Nanobody edits against a dinitrogenase iron-molybdenum cofactor biosynthesis domain protein

The target is the dinitrogenase iron-molybdenum cofactor biosynthesis domain-containing protein from Eubacteriales, possibly one domain of it: MKKKTGFIFMGPYDPKVHHATFDTKVFTGNICTACNLEEAKEVACRMMADGVGMIELCGAFGAEGAQEIIKATEGKVAVGYVVHDREQDPLFEEFFKKKKPQND
The starting nanobody, numbered sequentially along the chain rather than by an antibody scheme: QVQLQESGGGLVQAGGSLRLSCAGSGRDLDNYATAWFRQAPGKEREFVSSISVVFNMIVYRDSVKGRFTIARDNAANAVYLQMNSLKPEDTAVYYCAARVPYSRDYYWGQGTQVTVSS

This is the structural model for those sequences.
């Protein structure tokens, strides 16, 4: 039986539109999206029901968001989440900084 | 880097309420995930609640759901923890913590003592 994996991006996405599946002989990879934690739980539960055994979470989740996904999947799915080295904090802070009002 | 200062702790009888405040300086908390942790004597620090402006993520520890509410006040550069229906088990030093989005590591405040008497 093929291994099925998942990745959940958090962001301003529509999960019915923004997704992708990669099939290989030995692995199926599923990239899904969610715009909030409750939607991410629904996505993770759907992945589990489809036989996904391992889910990777983008960095928006953190340890606390990952725990919510683990609970939603009843501890039956391996769950990891992305982190970055502290030295990258200034770049992440700048990337997520709210834009000033435009003035030309 | 962000600096955090907690306030609002104290002694309260069981069933009572307290509001903790976490004031930020040096950086605007509206770009940070901000969380409350607590540590009782002889126990490990444990997660209580978090709020992030990124993607509207609010998380609560199960034992405080329905009793505690986390909220952000961007004008005051502050995050609050409203604690209702307090129990003796809630007695701890409460720490405010903030992290850059997607970061593993928090910057920590000094903590404020909450004591709930029977």
The structures are computer models, and every binding effect described here was estimated by a model's scoring of the interface, not measured in a laboratory.

The first candidate carried tyrosine in place of Arg27, a CDR1 residue that formed a salt bridge with the target's Glu93. It was expected to bind about as well as the parent, which stayed in place. Tyr27 made no steady contact with the target, while the binder's Asp30 came to rest against the target's Lys98. Neutral tyrosine cannot replace a salt bridge, so that charge pair probably contributed little overall.

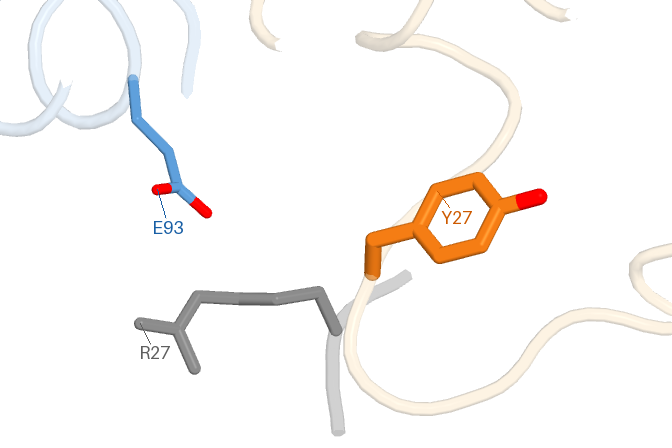
Tyrosine in place of Arg27, with the old side chain in gray, the new one in orange and the target's Glu93 in blue. Dashes in these pictures mark polar contacts in a single prediction; some don't hold up in repeat predictions, and the text doesn't count them.

The next edit was glycine in place of Ser103, in CDR3, where the serine hydrogen-bonded to the target's Asp89. This candidate ranked higher than the parent and replaced it. Gly103 kept only a light touch on the target's His84, and the binder's Val100 lost its packing on Phe92 and Glu93. Elsewhere, the binder's Asn31 gained packing on the target's Phe96 and a hydrogen bond to its backbone. Those gains may have outweighed the losses, though the contacts do not settle it.

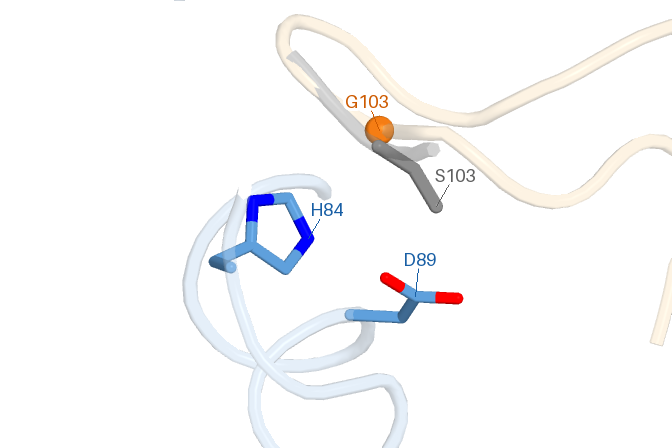
Glycine in place of Ser103, shown with the target's His84 and Asp89.

Two edits then came together: aspartate in place of Asn31 and glutamine in place of Arg99. In the parent, Asn31 held the target's Phe96 as just described, and Arg99, in CDR3, lightly touched a stretch from Gly59 to Glu64. The pair was predicted to be a weaker binder and was dropped. Asp31 shifted to Lys97 and the backbone of Lys98, and Asp30 also engaged Lys98, including through a salt bridge. Gln99 had no steady contact, Tyr102 lost Cys58, and Tyr106 lost its hydrogen bond to Glu64. Losing a positive charge near Glu64 may have hurt, but the two edits cannot be separated.

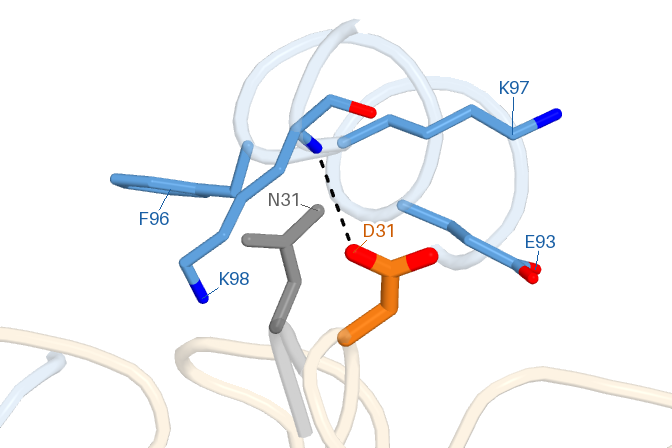
Aspartate in place of Asn31, shown with the target's Glu93, Phe96, Lys97 and Lys98.

In CDR2, tryptophan in place of Phe55 altered a residue that packed on the target's Met10, Gly11 and Ala60. The modelled interaction got stronger, and the edit was carried forward. Trp55 packed on Met10, Gly11 and Pro12, while Tyr102 no longer packed on Cys58. The likely reason is size: a larger aromatic side chain offers more surface to nonpolar Met10 and Pro12.

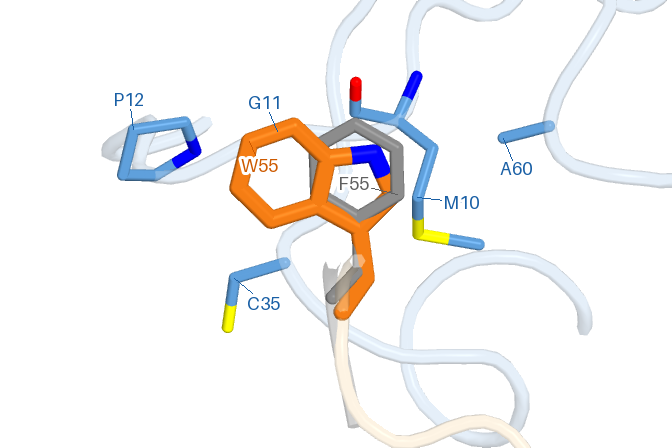
Tryptophan in place of Phe55, shown with the target's Met10, Gly11, Pro12, Cys35 and Ala60.

Another candidate combined valine in place of Asn31 with glutamine in place of Asp105. By now Asn31 only grazed the target's Phe96, Lys97 and Lys98, while Asp105, in CDR3, formed a salt bridge with Arg86. The double edit ranked level with the parent and was not kept. Val31 packed on Phe96, and Gln105 packed on Arg86 and hydrogen-bonded to it. Nonpolar valine suits Phe96 and polar glutamine can still serve Arg86, which may be why nothing was lost overall.

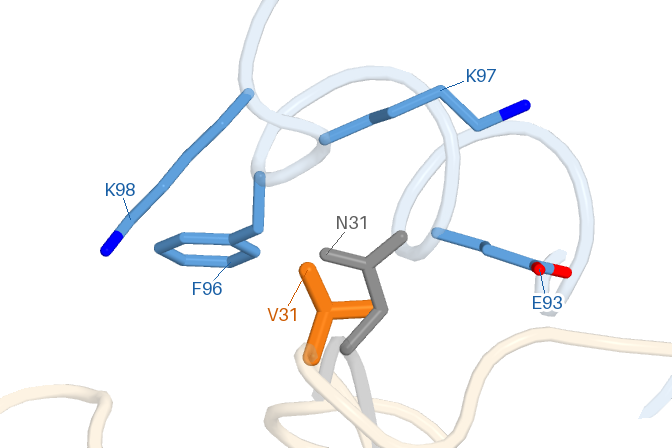
Valine in place of Asn31, shown with the target's Glu93, Phe96, Lys97 and Lys98.

Serine in place of Pro101 tested a CDR3 residue that packed on the target's Phe96. Predicted binding was essentially unchanged, so the parent remained. Ser101 made only slight contact with His84, Phe92 and Phe96, and the binder's Tyr32 lost its hydrogen bond to Glu93. Serine is smaller and more polar than proline, so the proline's packing was probably not critical.

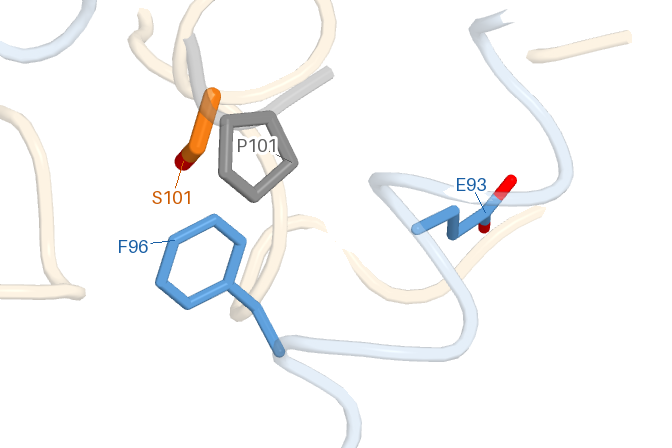
Serine in place of Pro101, shown with the target's Glu93 and Phe96.

Glutamine in place of Tyr102 changed a CDR3 residue that packed on the target's Gly59, Ala60, Phe92 and Phe96, while its backbone hydrogen-bonded to His84. This candidate was expected to be a far weaker binder, and the edit was discarded. Yet Gln102 kept all those contacts and added hydrogen bonds to the backbone of Gly59 and Ala60; Trp55 also gained Ala60, and Val100 gained Glu93. The contact list therefore does not show the problem. A plausible cause is the loss of an aromatic ring beside two phenylalanines.

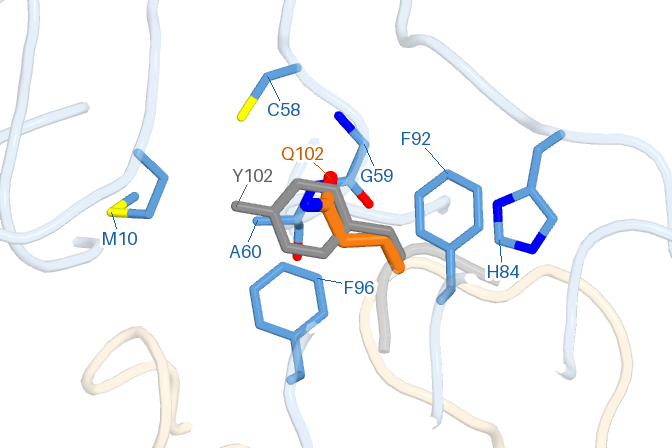
Glutamine in place of Tyr102, shown with the target's Met10, Cys58, Gly59, Ala60, His84, Phe92 and Phe96.

With glutamate in place of Arg104, the edit fell on a CDR3 residue that packed on the target's Val83. The result ranked lower than the parent, which was retained. Glu104 still packed on Val83 and no other contact changed, so the contacts offer no explanation. The reversal from positive to negative charge is the obvious suspect.

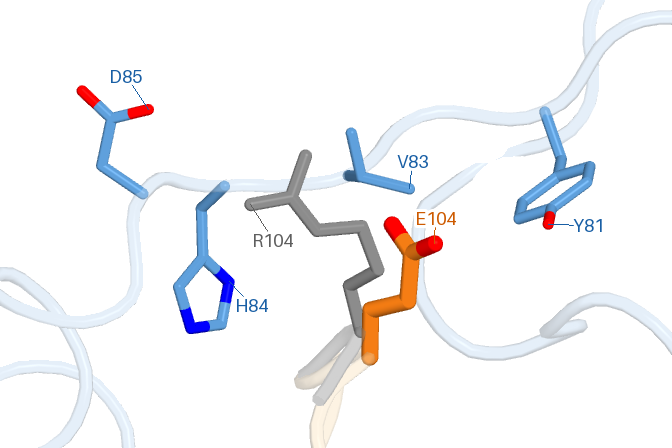
Glutamate in place of Arg104, shown with the target's Tyr81, Val83, His84 and Asp85.

Position 102 came up again, this time with glycine in place of Tyr102 and the same parent contacts at stake. The modelled interaction became much weaker, and the parent stood. Gly102 was left with backbone hydrogen bonds to Gly59 and His84. Trp55 gained Ala60 and Phe96 but lost Pro12, and Val100 gained Phe92. Glycine has no side chain to pack on the target's phenylalanines, which fits the glutamine result: backbone bonding alone did not seem to suffice.

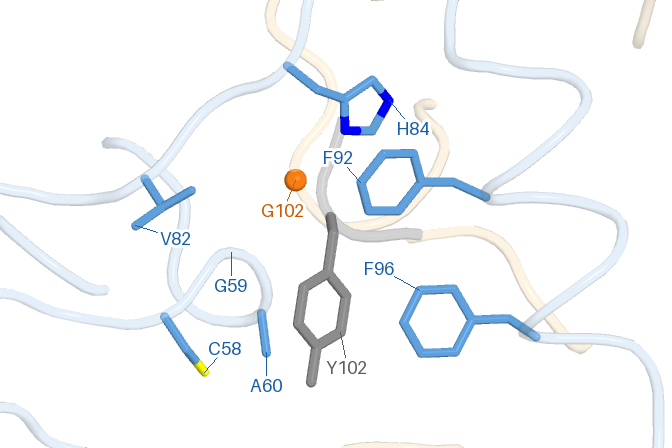
Glycine in place of Tyr102, shown with the target's Cys58, Gly59, Ala60, Val82, His84, Phe92 and Phe96.

Next to it, proline in place of Val100 replaced a residue that packed on the target's Asp89. The candidate was predicted to match the parent, so nothing was carried over. Pro100 packed on Asp89 as well, and Pro101 gained packing on Glu93. Valine and proline are both compact and nonpolar, which may be why they were interchangeable.

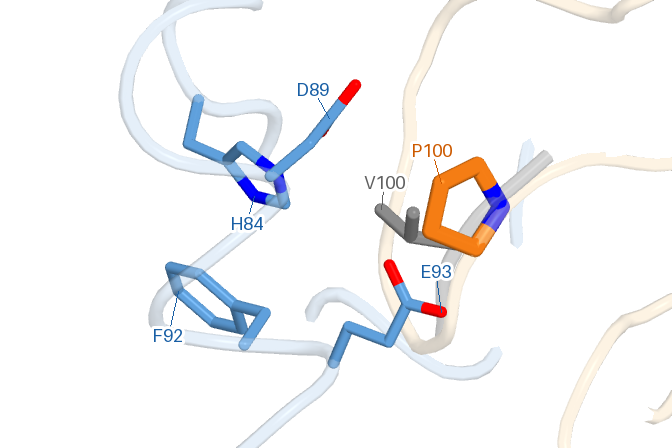
Proline in place of Val100, shown with the target's His84, Asp89, Phe92 and Glu93.

Position 105 returned with tyrosine in place of Asp105, which still formed its salt bridge with the target's Arg86. This version ranked higher and became the parent. Tyr105 packed on Glu64 and hydrogen-bonded to it. Ser50 gained the same two kinds of contact with Glu64, and Val59 packed there too, while Tyr106 lost its hydrogen bond to Glu64 and Tyr32 its packing on Glu93. Tyrosine can approach acidic Glu64 without the repulsion an aspartate would bring, a likely part of the gain.

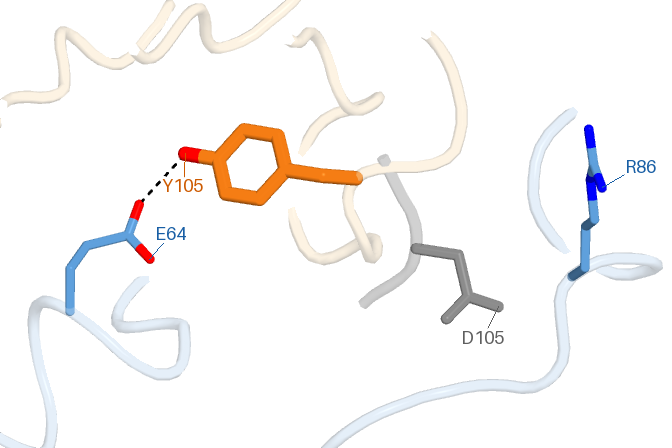
Tyrosine in place of Asp105, shown with the target's Glu64 and Arg86.

Threonine in place of Ser50 then altered the CDR2 residue that had just gained packing and a hydrogen bond at the target's Glu64. The two designs were expected to bind about equally, and the parent was kept. Thr50 had no steady contact; Val59, Arg99 and Tyr105 also lost interactions with Glu64, while Tyr32 regained packing on Glu93. Why so many losses cost so little is not clear from the contacts.

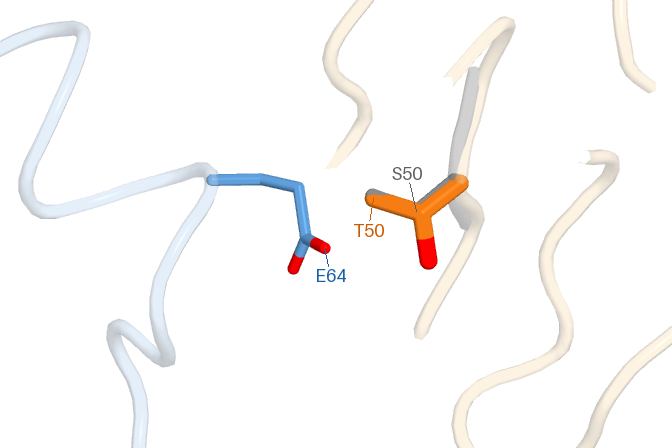
Threonine in place of Ser50, shown with the target's Glu64.

A further pair put proline in place of Val54 and asparagine in place of Gly103. Val54, in CDR2, packed on the target's Phe96, and Gly103 lightly touched His84 and Asp89. Together they were predicted to bind far more weakly, and neither was retained. Pro54 still packed on Phe96, while Asn103 packed on His84 and hydrogen-bonded to Asp89. Asparagine's added bulk may be unwelcome where glycine sat, but the proline could equally be to blame.

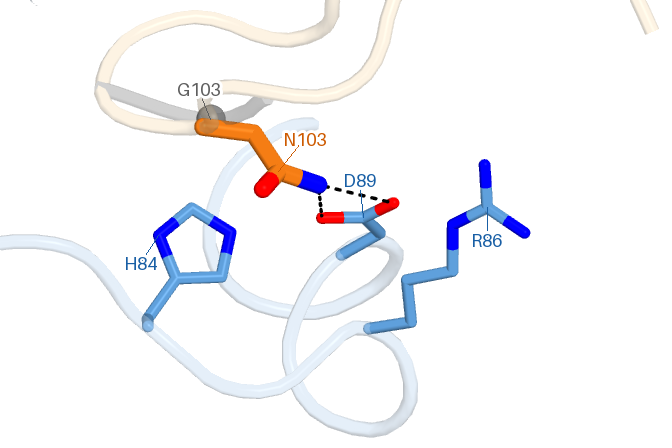
Asparagine in place of Gly103, shown with the target's His84, Arg86 and Asp89.

Leucine in place of Tyr107 affected a CDR3 residue that only brushed the target's Arg86. The modelled interaction weakened, and the edit went no further. Leu107 had no steady contact, and Ser50 and Arg99 lost their interactions with Glu64. The threonine edit at position 50 lost those too without a penalty, so they are a poor explanation. Leucine's lack of a ring and hydroxyl may matter in some way the contacts miss.

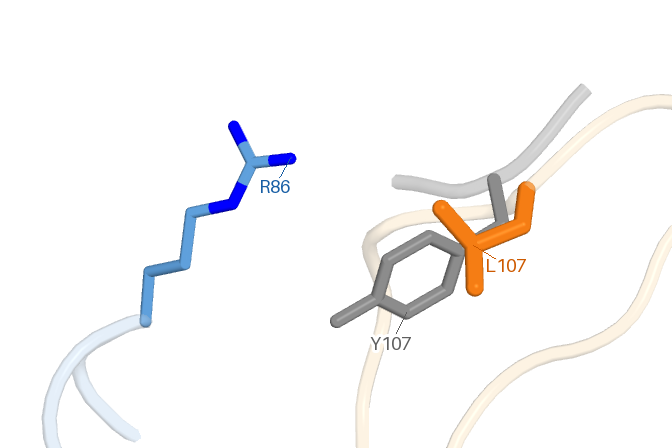
Leucine in place of Tyr107, shown with the target's Arg86.

Its neighbor was tested with leucine in place of Tyr106, which packed on the target's Arg86. This too was expected to be a weaker binder than the parent, which held its place. Leu106 still packed on Arg86; Met57 gained Met10, and Ser50 lost its packing on Glu64. An aromatic ring generally suits a positively charged arginine better than leucine does, which may account for the drop.

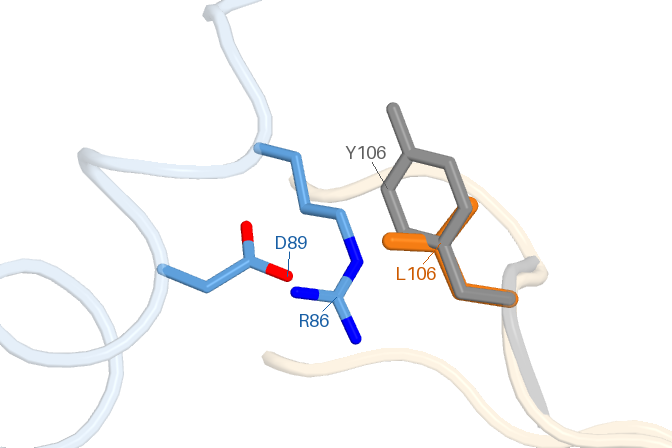
Leucine in place of Tyr106, shown with the target's Arg86 and Asp89.

Two edits were again made at once: tryptophan in place of Tyr32, in CDR1, and asparagine in place of Met57, in CDR2. Tyr32 barely met the target's Glu93, and Met57 packed on Leu37 and Phe61. The pair ranked higher, and both edits were carried forward. Trp32 packed on Glu93 and hydrogen-bonded to it. Asn57 packed on Asn36 and Leu37 and hydrogen-bonded to the backbone of Leu37, and Asn31 regained its bond to the backbone of Phe96. New polar contacts probably helped, but the credit cannot be divided.

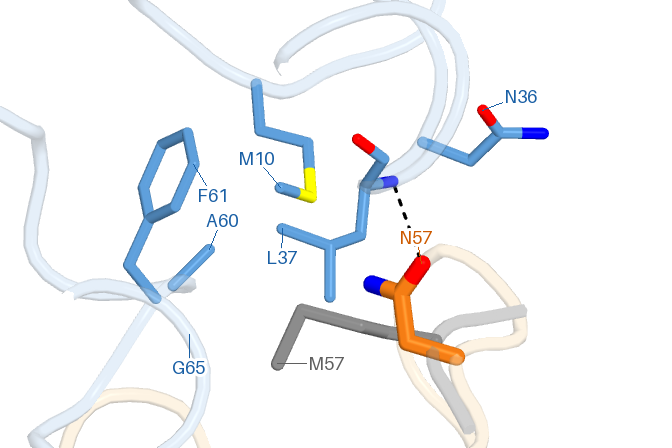
Asparagine in place of Met57, shown with the target's Met10, Asn36, Leu37, Ala60, Phe61 and Gly65.

Asparagine in place of Val100 revisited a residue that now packed on the target's Asp89 and Glu93. Predicted binding fell sharply, and the parent was left unchanged. Asn100 hydrogen-bonded to Asp89, Asp30 formed a salt bridge with Lys98, and Asn57 gained Met10, but Trp32 lost its hydrogen bond to Glu93. Since proline had been tolerated here, the position seems to prefer a nonpolar side chain, and one hydrogen bond did not make up for losing it.

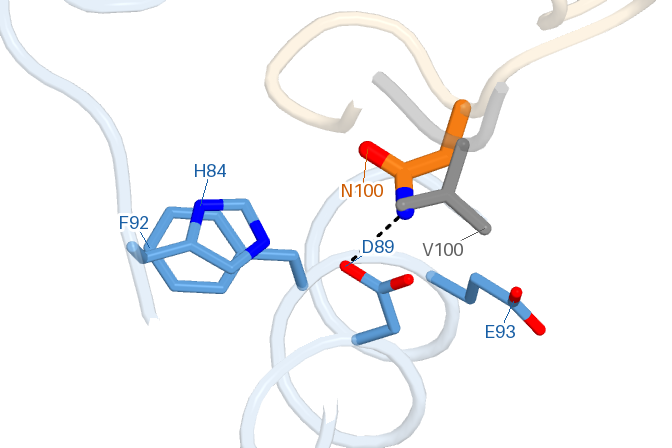
Asparagine in place of Val100, shown with the target's His84, Asp89, Phe92 and Glu93.

The best design overall was the parent carrying Trp32, Trp55, Asn57, Gly103 and Tyr105, predicted to bind far better than the starting nanobody: QVQLQESGGGLVQAGGSLRLSCAGSGRDLDNWATAWFRQAPGKEREFVSSISVVWNNIVYRDSVKGRFTIARDNAANAVYLQMNSLKPEDTAVYYCAARVPYGRYYYWGQGTQVTVSS

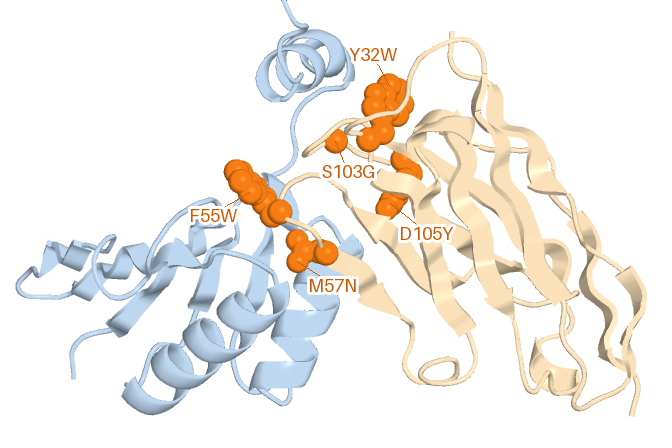
The whole final complex, with the target in pale blue, the binder in pale orange and the side chains that differ from the start as orange spheres.

For this target, the predictions favor an aromatic side chain at binder position 102, against the target's Phe92 and Phe96; both glutamine and glycine were heavily penalized there. Position 100 calls for something compact and nonpolar, such as valine or proline, and not asparagine. Tryptophan is favored at 55, beside Met10 and Pro12, and tyrosine at 105, beside Glu64. Tyrosine also looks preferable to leucine at 106 and 107, and arginine to glutamate at 104. Glycine is favored over serine at 103, with asparagine there doubtful because it was tested only alongside another edit. Trp32 and Asn57 are worth keeping as a pair, since their separate effects are unknown. Positions 27, 50 and 101 appear more forgiving. Above all, avoid giving up well-placed aromatic or nonpolar side chains for an extra hydrogen bond: at positions 100 and 102, such bonds came with much weaker predicted binding.